# An antibody Fv against a DUF2195 family protein

The target was a DUF2195 family protein from the Brucella/Ochrobactrum group, possibly one domain of the full protein. The site was made mostly of loops, with a little helix and a few strand residues.

Target sequence: MFRLIYGVVLTASFCGVAGAEDVGGVVFENKLAECVTVTGESAVLKANAITVKTHFRLNRPIGDCGCFSARAIYTSSVTIERVQEMLQQGIIPINKDAVKTLVLASEASLAGNRKINVQLTCARPT

Starting Fv: VH: QVQLQQSGAEVKKPGESLKISCEASGYIPIDFAIGWVRQMPGKGLEWMGIIVFDDSYTRYSPPFQGQVTITADRSITTAYLEWSSLKASDTAMYYCARMVRDGGNIYLDPWGQGTLVTVSS VL: DIQMTQSPDSLAVSLGERATINCESSQTLYDSDNKRNKLAWYQQKPGQPPKLLISWASTRESGVPDRFSGSGSGTSFTLTISSLQAEDVAVYYCQQGSGILLTFGQGTRLEIK

This is the structural model for those sequences.
């Protein structure tokens, strides 16, 4: 299964072995695509959490995308009965190329075998 | 609330350099950015450019690219606007303002009191 | 580059009467994610810096009197002062915020007739 997300082909794969649990596909909704390319590896179940090793390639400063810091926020979510449920949120420094492991769910049961949407946006004021 | 205090009025001659300041005080969020706005005598507002304090990212409106330099000193939360060689046409009121990003929308609040720059022979 | 055009360039309105200022953008300012328009209105009284009146085309900022209202969508916007007061003598500017490169309208001078 292939999906085109902001010019990235994301393959959703089900490794049917490790830990005997299904991990649904991961879809990136990159709101900073003009500035950073986001590519996720296959999601994994580790210590009852769902994580994804994610590659960030910085093509332009994220200020060009309207960010007022060198930080972005990721938000993972699933859709349950047409309602979007947030799972995790975290701050990522986006000032150079990087590889980061993102926690998408603190407990795998919160996601089930559903697709996990990961939205990347500018960090908000706190 | 953020408050912006600008440096005092300047009277200069063509060819001289100048650096004016905009000091921010109060609650300063991590996503802090200052924009500079020119108002020539009797004219409207012209947005000149932005500096983002976190990473010193700058962007200039095209007419101002290469004409001025915007910098910041994060240790005293101060932005600067600098000319290496003033022209008589640089005579104007210069405002700094906090650029507010709210979702995908950007607007200016608050504004500094302004710095009048007069360049004459 | 988004151009902003205001009309009229100036107007005179009697105290207590309605003043209407128009602003047109060369591109849509509608934000589909927020369901609002990326337009701000500023007031600049004589000898003062500009002051934010309205954000998101219609959201009145704190401390701004109820007689000020903003409306419009897409490319066409209006600032209305429902009952003009003497203290409202100023130049009014619209500004688009659809990206890092901001632009202002040329300004509208409001005077008491």
């Amino acid at each position: 299964m292939f999906r085109l997300i902001y010019g990235v082909v994301l393959t959703a794969s089900f490794c049917g072995v490790a830990g005997a649990e299904d991990v649904g596909g991961v879809v990136f909704e990159n709101k900073l695509a003009e500035c950073v390319t986001v590519t996720g590896e296959s999601a994994v179940l580790k210590a009852n959490a769902i994580t994804v090793k994610t590659h960030f390639r910085l093509n332009r400063p994220i200020g060009d995308c309207g960010c007022f810091s060198a930080r972005a926020i990721y938000t993972s979510s699933v859709t349950i009965e047409r309602v979007q449920e947030m799972l995790q949120q975290g701050i990522i420094p986006i000032n150079k190329d990087a590889v980061k492991t993102l926690v998408l769910a603190s407990e795998a049961s919160l996601a089930g075998n559903r697709k996990i949407n990961v939205q990347l946006t500018c960090a908000r004021p706190t | 609330q953020v408050q912006l205090q600008q440096s005092g009025a300047e009277v200069k001659k063509p060819g001289e350099s100048l650096k004016i300041s905009c000091e921010a005080s109060g609650y300063i969020p991590i996503d802090f950015a200052i924009g500079w706005v020119r108002q020539m005598p009797g004219k409207g507002l012209e947005w000149m450019g932005i500096i983002v304090f976190d990473d010193s990212y700058t962007r200039y409106s095209p007419p101002f690219q290469g004409q001025v330099t915007i910098t910041a000193d994060r240790s005293i939360t101060t932005a600067y606007l600098e000319w290496s060689s003033l022209k008589a046409s640089d005579t104007a009121m210069y405002y700094c303002a906090r650029m507010v990003r709210d979702g995908g929308n950007i607007y200016l609040d608050p504004w500094g009191q302004g710095t009048l720059v007069t360049v004459s022979s | 580059d988004i151009q902003m055009t205001q009309s009229p360039d100036s107007l005179a309105v009697s105290l207590g009467e309605r003043a209407t200022i128009n602003c047109e953008s060369s591109q849509t300012l509608y934000d589909s994610d927020n369901k609002r328009n990326k337009l701000a209105w500023y007031q600049q009284k004589p000898g003062q810096p500009p002051k934010l009146l309205i954000s998101w085309a219609s959201t009145r900022e704190s401390g701004v009197p109820d007689r000020f209202s903003g409306s419009g969508s897409g490319t066409s916007f209006t600032l209305t002062i429902s009952s003009l007061q003497a203290e409202d003598v100023a130049v009014y500017y619209c500004q688009q915020g659809s990206g890092i490169l901001l632009t202002f309208g040329q300004g509208t001078r409001l005077e008491i007739k």

Numbering runs sequentially along each chain and follows no antibody scheme. Every structure and outcome here was computed, and none was tested at the bench.

In the starting model, side chains from all three heavy CDRs surrounded target Phe68. CDR-H2 also reached the target stretch from Pro61 to Arg71, while the light chain met target Lys31. Each mutant was built on the best design so far, called the reference, and compared with it.

## Around target Phe68 and Ser69

The first mutant, heavy p.Val52Ala + p.Met99Tyr, changed two side chains that lay against target Phe68. Predicted affinity stayed about level, and the starting Fv remained the reference. Both new residues still touched the ring. Either its surroundings tolerated some reshaping, or the larger tyrosine made up for the smaller alanine.

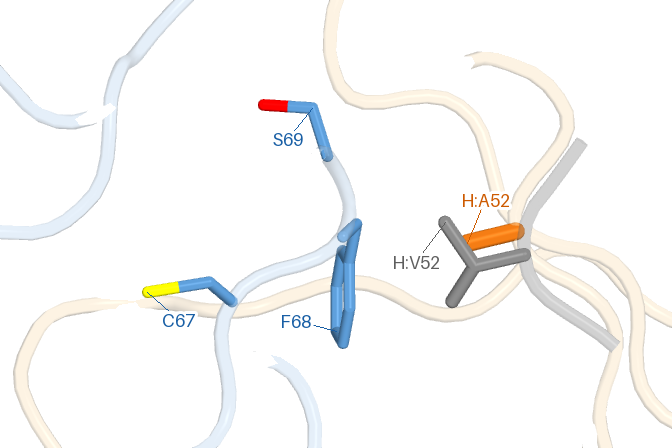
Heavy p.Val52Ala, with the old side chain in gray, the new one in orange, and target Cys67, Phe68 and Ser69 in blue. Here and below, any dashes link polar atoms that lie close in one sampled model; the discussion ignores those that don't recur across predictions.

In heavy p.Asp55Thr + p.Asn105Phe, the original aspartate had rested on target Ala70, and the asparagine had no lasting contact with the target. This mutant came out ahead in the prediction and became the reference. Heavy Thr55 covered target Ser69 as well as Ala70, heavy Phe105 made no steady contact, and heavy Asp54 lost its salt bridge to target Arg71. A compact, neutral threonine may have suited these small, uncharged target residues better than a carboxylate, though neither substitution was tested alone.

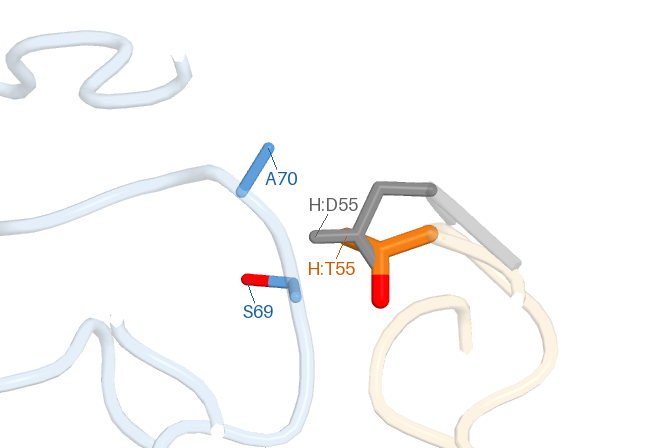
Heavy p.Asp55Thr beside target Ser69 and Ala70.

Heavy p.Pro29Gly + p.Val52Ala replaced a proline that only grazed target Thr126 and again shortened the valine against target Phe68. Predicted affinity hardly moved, so neither substitution was kept. The new residues had the same partners as the old, and heavy Ile30 gained a contact with target Ser69. Alanine apparently still reached enough of the ring.

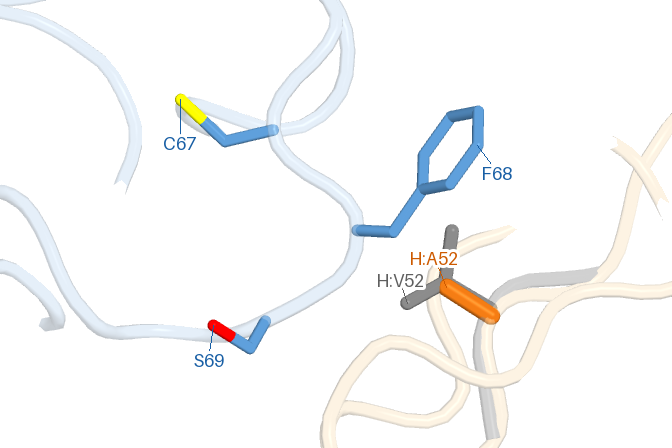
Heavy p.Val52Ala near target Cys67, Phe68 and Ser69.

## CDR-H3 and the light-chain edge

Next came heavy p.Arg101Gln + light p.Asp33Trp. The arginine had hydrogen-bonded to the target backbone at Gly66 and Ala123 and leaned on target Phe68 and Cys122. The aspartate had formed a salt bridge with target Lys31, close to the like charge of target Glu29. The prediction was essentially unchanged, and the reference stood. Heavy Gln101 retained only the contacts with target Gly66 and Phe68, while light Trp33 spread over target Glu29, Lys31 and Gln119. Added packing and relief of repulsion could have offset the lost interactions.

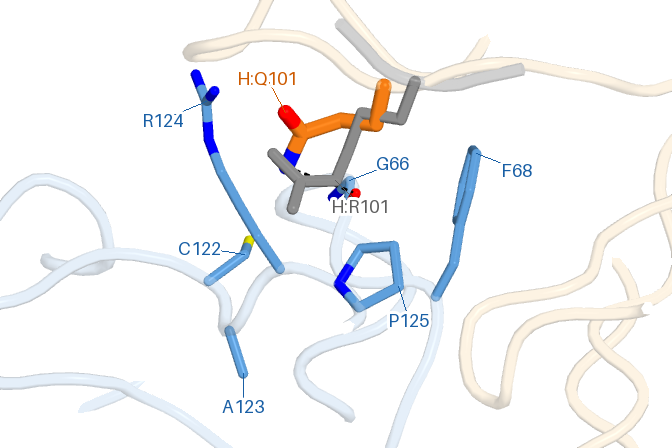
Heavy p.Arg101Gln with target Gly66, Phe68 and the stretch from Cys122 to Pro125.

Heavy p.Ile106Val took one carbon from another side chain bordering target Phe68. It finished about even in the prediction and was not carried forward. Valine still met the ring, which suggested that the extra carbon contributed little.

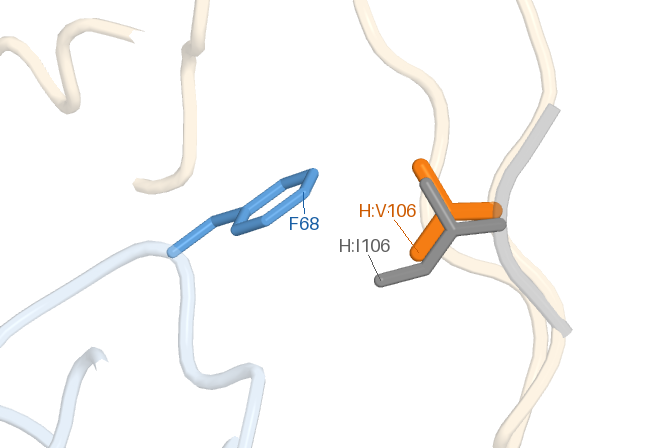
Heavy p.Ile106Val next to target Phe68.

Heavy p.Leu108Val shortened a residue that had no persistent contact with the target. Predicted affinity rose, and this mutant became the reference. The valine did not engage the target either, but heavy Phe32 gained a main-chain hydrogen bond to the backbone of target Phe68, and heavy Asp31 came off target Pro125. The effect was probably indirect, with a smaller side chain in CDR-H3 letting CDR-H1 settle differently on the target.

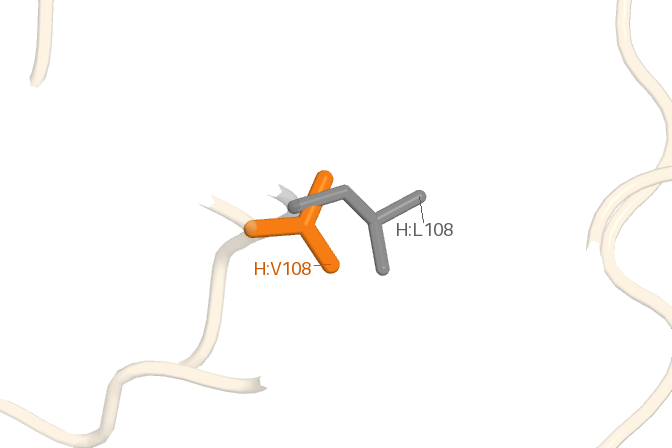
Heavy p.Leu108Val, with no target residue near enough to be drawn.

## CDR-H2 and CDR-H1 along the target surface

Heavy p.Tyr57Leu + light p.Asp33Glu altered two separate patches. The tyrosine had lain across target Pro61, Gly63 and Asp64, hydrogen-bonding to both the backbone and the side chain of the last, and the light-chain aspartate had paired with target Lys31. The combination was expected to reduce affinity and was dropped. Heavy Leu57 kept target Pro61 and Gly63 but lost Asp64 entirely, and heavy Thr55 slipped off target Ser69. Light Glu33 had the same charged neighbors as before and added a hydrogen bond to target Gln119. That made the missing tyrosine the likelier cause, although the pairing left room for doubt.

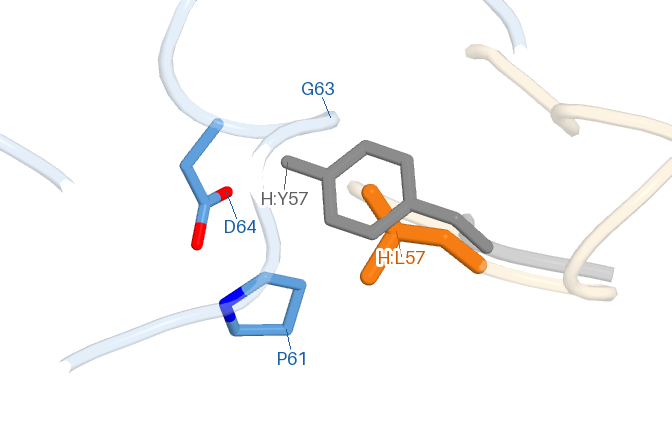
Heavy p.Tyr57Leu facing target Pro61, Gly63 and Asp64.

Heavy p.Asp54Glu lengthened a side chain that touched target Ser69 and hydrogen-bonded to the backbone of target Ala70. Predicted affinity fell. Glutamate preserved both contacts, but the main-chain bond from heavy Phe32 disappeared. Heavy Asp31 also gave up two interactions it had in the reference, a hydrogen bond to target Ser69 and a salt bridge to target Arg71, and returned to target Pro125. Accommodating the extra methylene seemed to displace the neighboring CDR-H1.

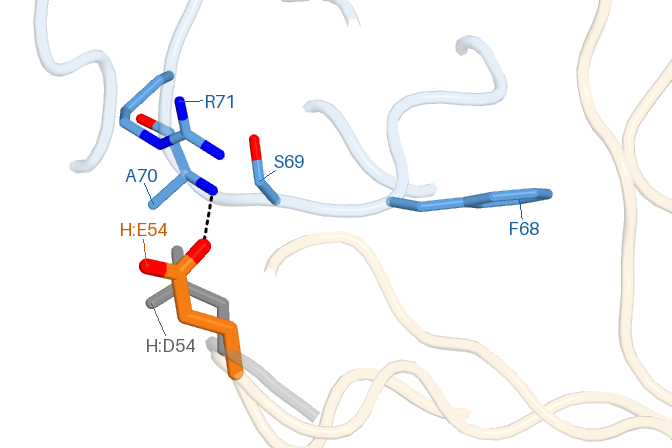
Heavy p.Asp54Glu alongside target Phe68, Ser69, Ala70 and Arg71.

Heavy p.Phe32Leu + p.Val108Phe changed the residue whose backbone bonded to target Phe68, along with the valine that sat away from the target. The mutant came out behind in the prediction. Neither new residue held a steady contact, and heavy Asp31 again exchanged its polar bonds with target Ser69 and Arg71 for contact with Pro125. Either substitution could have disturbed the internal packing that supported CDR-H1.

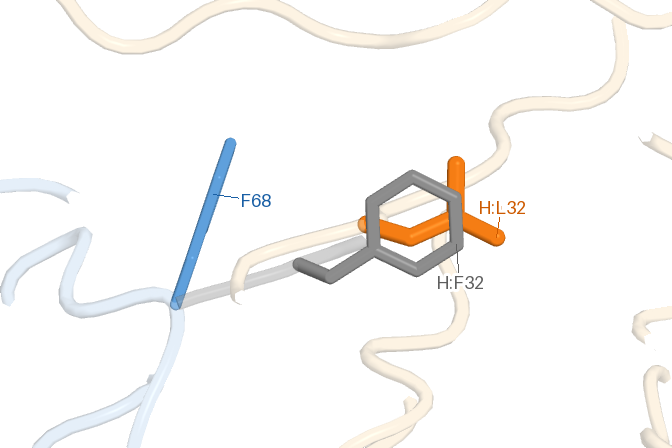
Heavy p.Phe32Leu near target Phe68.

Heavy p.Thr55Leu put a larger hydrophobic group where threonine had covered target Ser69 and Ala70. The substitution was expected to reduce affinity. Leucine kept both partners and even reached target Ile62, but two hydrogen bonds to the target backbone were lost: heavy Phe32 to target Phe68, and heavy Arg101 to target Gly66. The added bulk probably shifted the fit, costing more than the new contact returned.

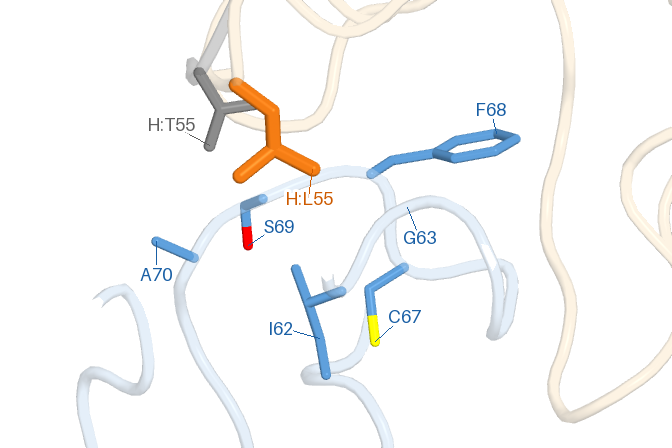
Heavy p.Thr55Leu among target residues including Ile62, Phe68, Ser69 and Ala70.

## The light-chain loops

Light p.Ile100Val trimmed a CDR-L3 residue that rested on target Gly66. Predicted affinity held roughly steady, and the reference was retained. Valine merely brushed target Gly63 and Gly66, so close packing here appeared to matter little.

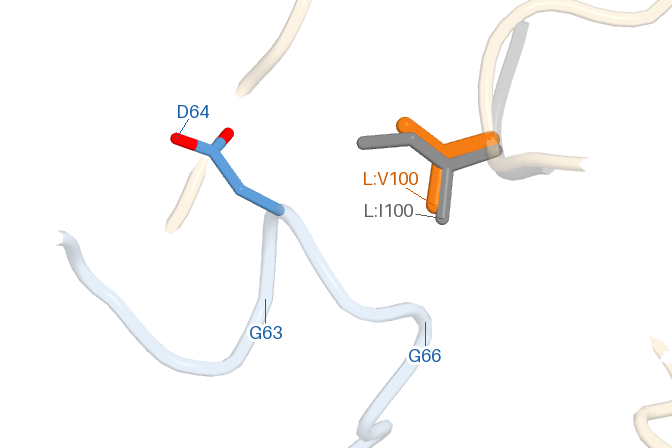
Light p.Ile100Val by target Gly63, Asp64 and Gly66.

Heavy p.Val52Ala + light p.Asp33Leu revisited the valine against target Phe68 and the aspartate paired with target Lys31. In the prediction, this mutant came out behind. Alanine still touched the ring, as light Ile100 now did too, and leucine lay against the lysine with no charge to offer it. Heavy Asp31 and Phe32 lost their polar bonds to the target. Both the alanine and the loss of the light-chain salt bridge had been tolerated in other combinations, so the disturbance of CDR-H1 may have mattered more. The contacts did not reveal which substitution caused it.

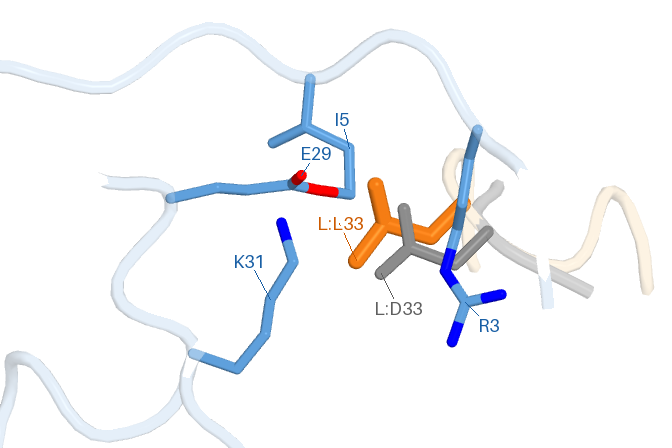
Light p.Asp33Leu with target Arg3, Ile5, Glu29 and Lys31.

## Heavy-chain aromatics near target Asp64 and Phe68

Heavy p.Tyr57Asn removed the ring that spanned target Pro61, Gly63 and Asp64, this time as a lone substitution. Predicted affinity fell sharply. Asparagine still touched the first two and hydrogen-bonded to the side chain of target Asp64, but it no longer packed against that residue or bonded to its backbone. Heavy Thr55 left target Ser69, and new packing by heavy Arg59 and light Ile100 against target Asp64 did not compensate. Taken with the leucine mutant, this suggested that the position needed tyrosine's combination of reach, flat surface and hydroxyl group.

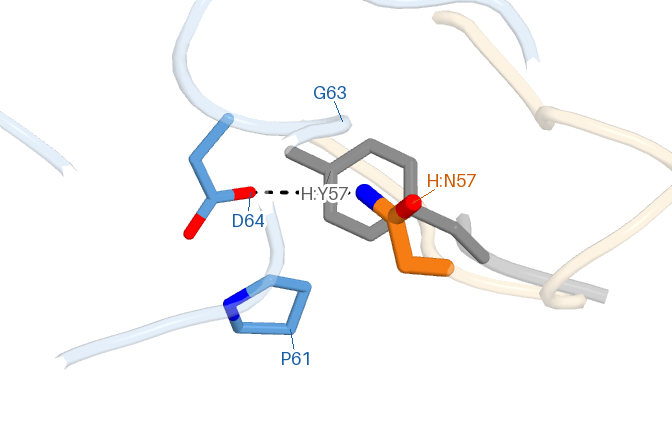
Heavy p.Tyr57Asn opposite target Pro61, Gly63 and Asp64.

Heavy p.Phe32Leu + p.Ala33Asn changed adjacent residues, one bonded to the backbone of target Phe68 and the other packed against that residue. The mutant came out far behind in the prediction. Heavy Asn33 still touched target Phe68, but the backbone bond was gone. Heavy Asp31 lost its packing on target Phe68 and its bonds to Ser69 and Arg71, and both it and heavy Asp54 now met target Pro125. A larger, polar amide probably fitted poorly beside the ring, although the leucine, common to two unfavorable mutants, may have shared the responsibility.

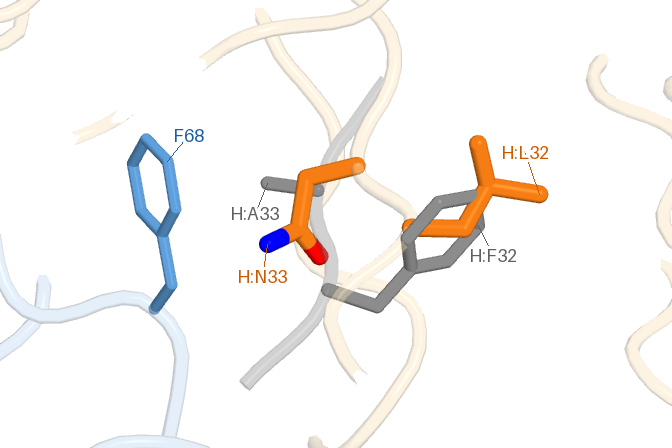
Heavy p.Phe32Leu + p.Ala33Asn beside target Phe68.

## The interface as a whole

The best design carried heavy p.Asp55Thr + p.Asn105Phe + p.Leu108Val, with the light chain unchanged. It came out far ahead of the starting Fv in the prediction, and its interface was modelled with moderate confidence.

Final Fv: VH: QVQLQQSGAEVKKPGESLKISCEASGYIPIDFAIGWVRQMPGKGLEWMGIIVFDTSYTRYSPPFQGQVTITADRSITTAYLEWSSLKASDTAMYYCARMVRDGGFIYVDPWGQGTLVTVSS VL: DIQMTQSPDSLAVSLGERATINCESSQTLYDSDNKRNKLAWYQQKPGQPPKLLISWASTRESGVPDRFSGSGSGTSFTLTISSLQAEDVAVYYCQQGSGILLTFGQGTRLEIK

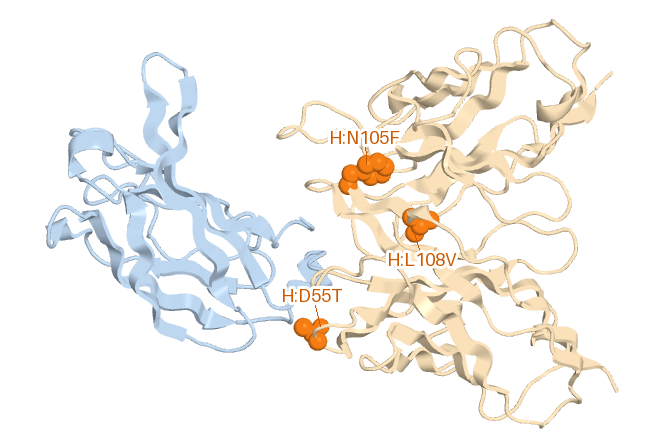
The final complex, with the target in pale blue, the Fv in pale orange and the side chains that differ from the start as orange spheres.

The predictions favored a largely hydrophobic enclosure for target Phe68, built from heavy Ala33, Ile50, Val52, Met99 and Ile106, with heavy Arg101 alongside. Parts of it tolerated changes in size, while several polar contacts nearby were more exacting. Heavy position 57 did best as tyrosine, reaching both the side chain and the backbone of target Asp64. At target Ser69 and Ala70, short side chains were preferred: aspartate at heavy 54 and threonine at heavy 55. The favored CDR-H1 arrangement had heavy Asp31 bonded to target Ser69 and Arg71 and heavy Phe32 bonded to the target backbone, apparently helped from a distance by a small valine at heavy 108.

The predictions argued against lengthening heavy 54 or 55, replacing heavy Tyr57 with something smaller, and making paired changes that unsettled heavy Phe32 and Ala33. The light chain supplied edge contacts, and no mutant that altered it raised predicted affinity. Extra packing generally did not pay when it came at the cost of hydrogen bonds to the target backbone.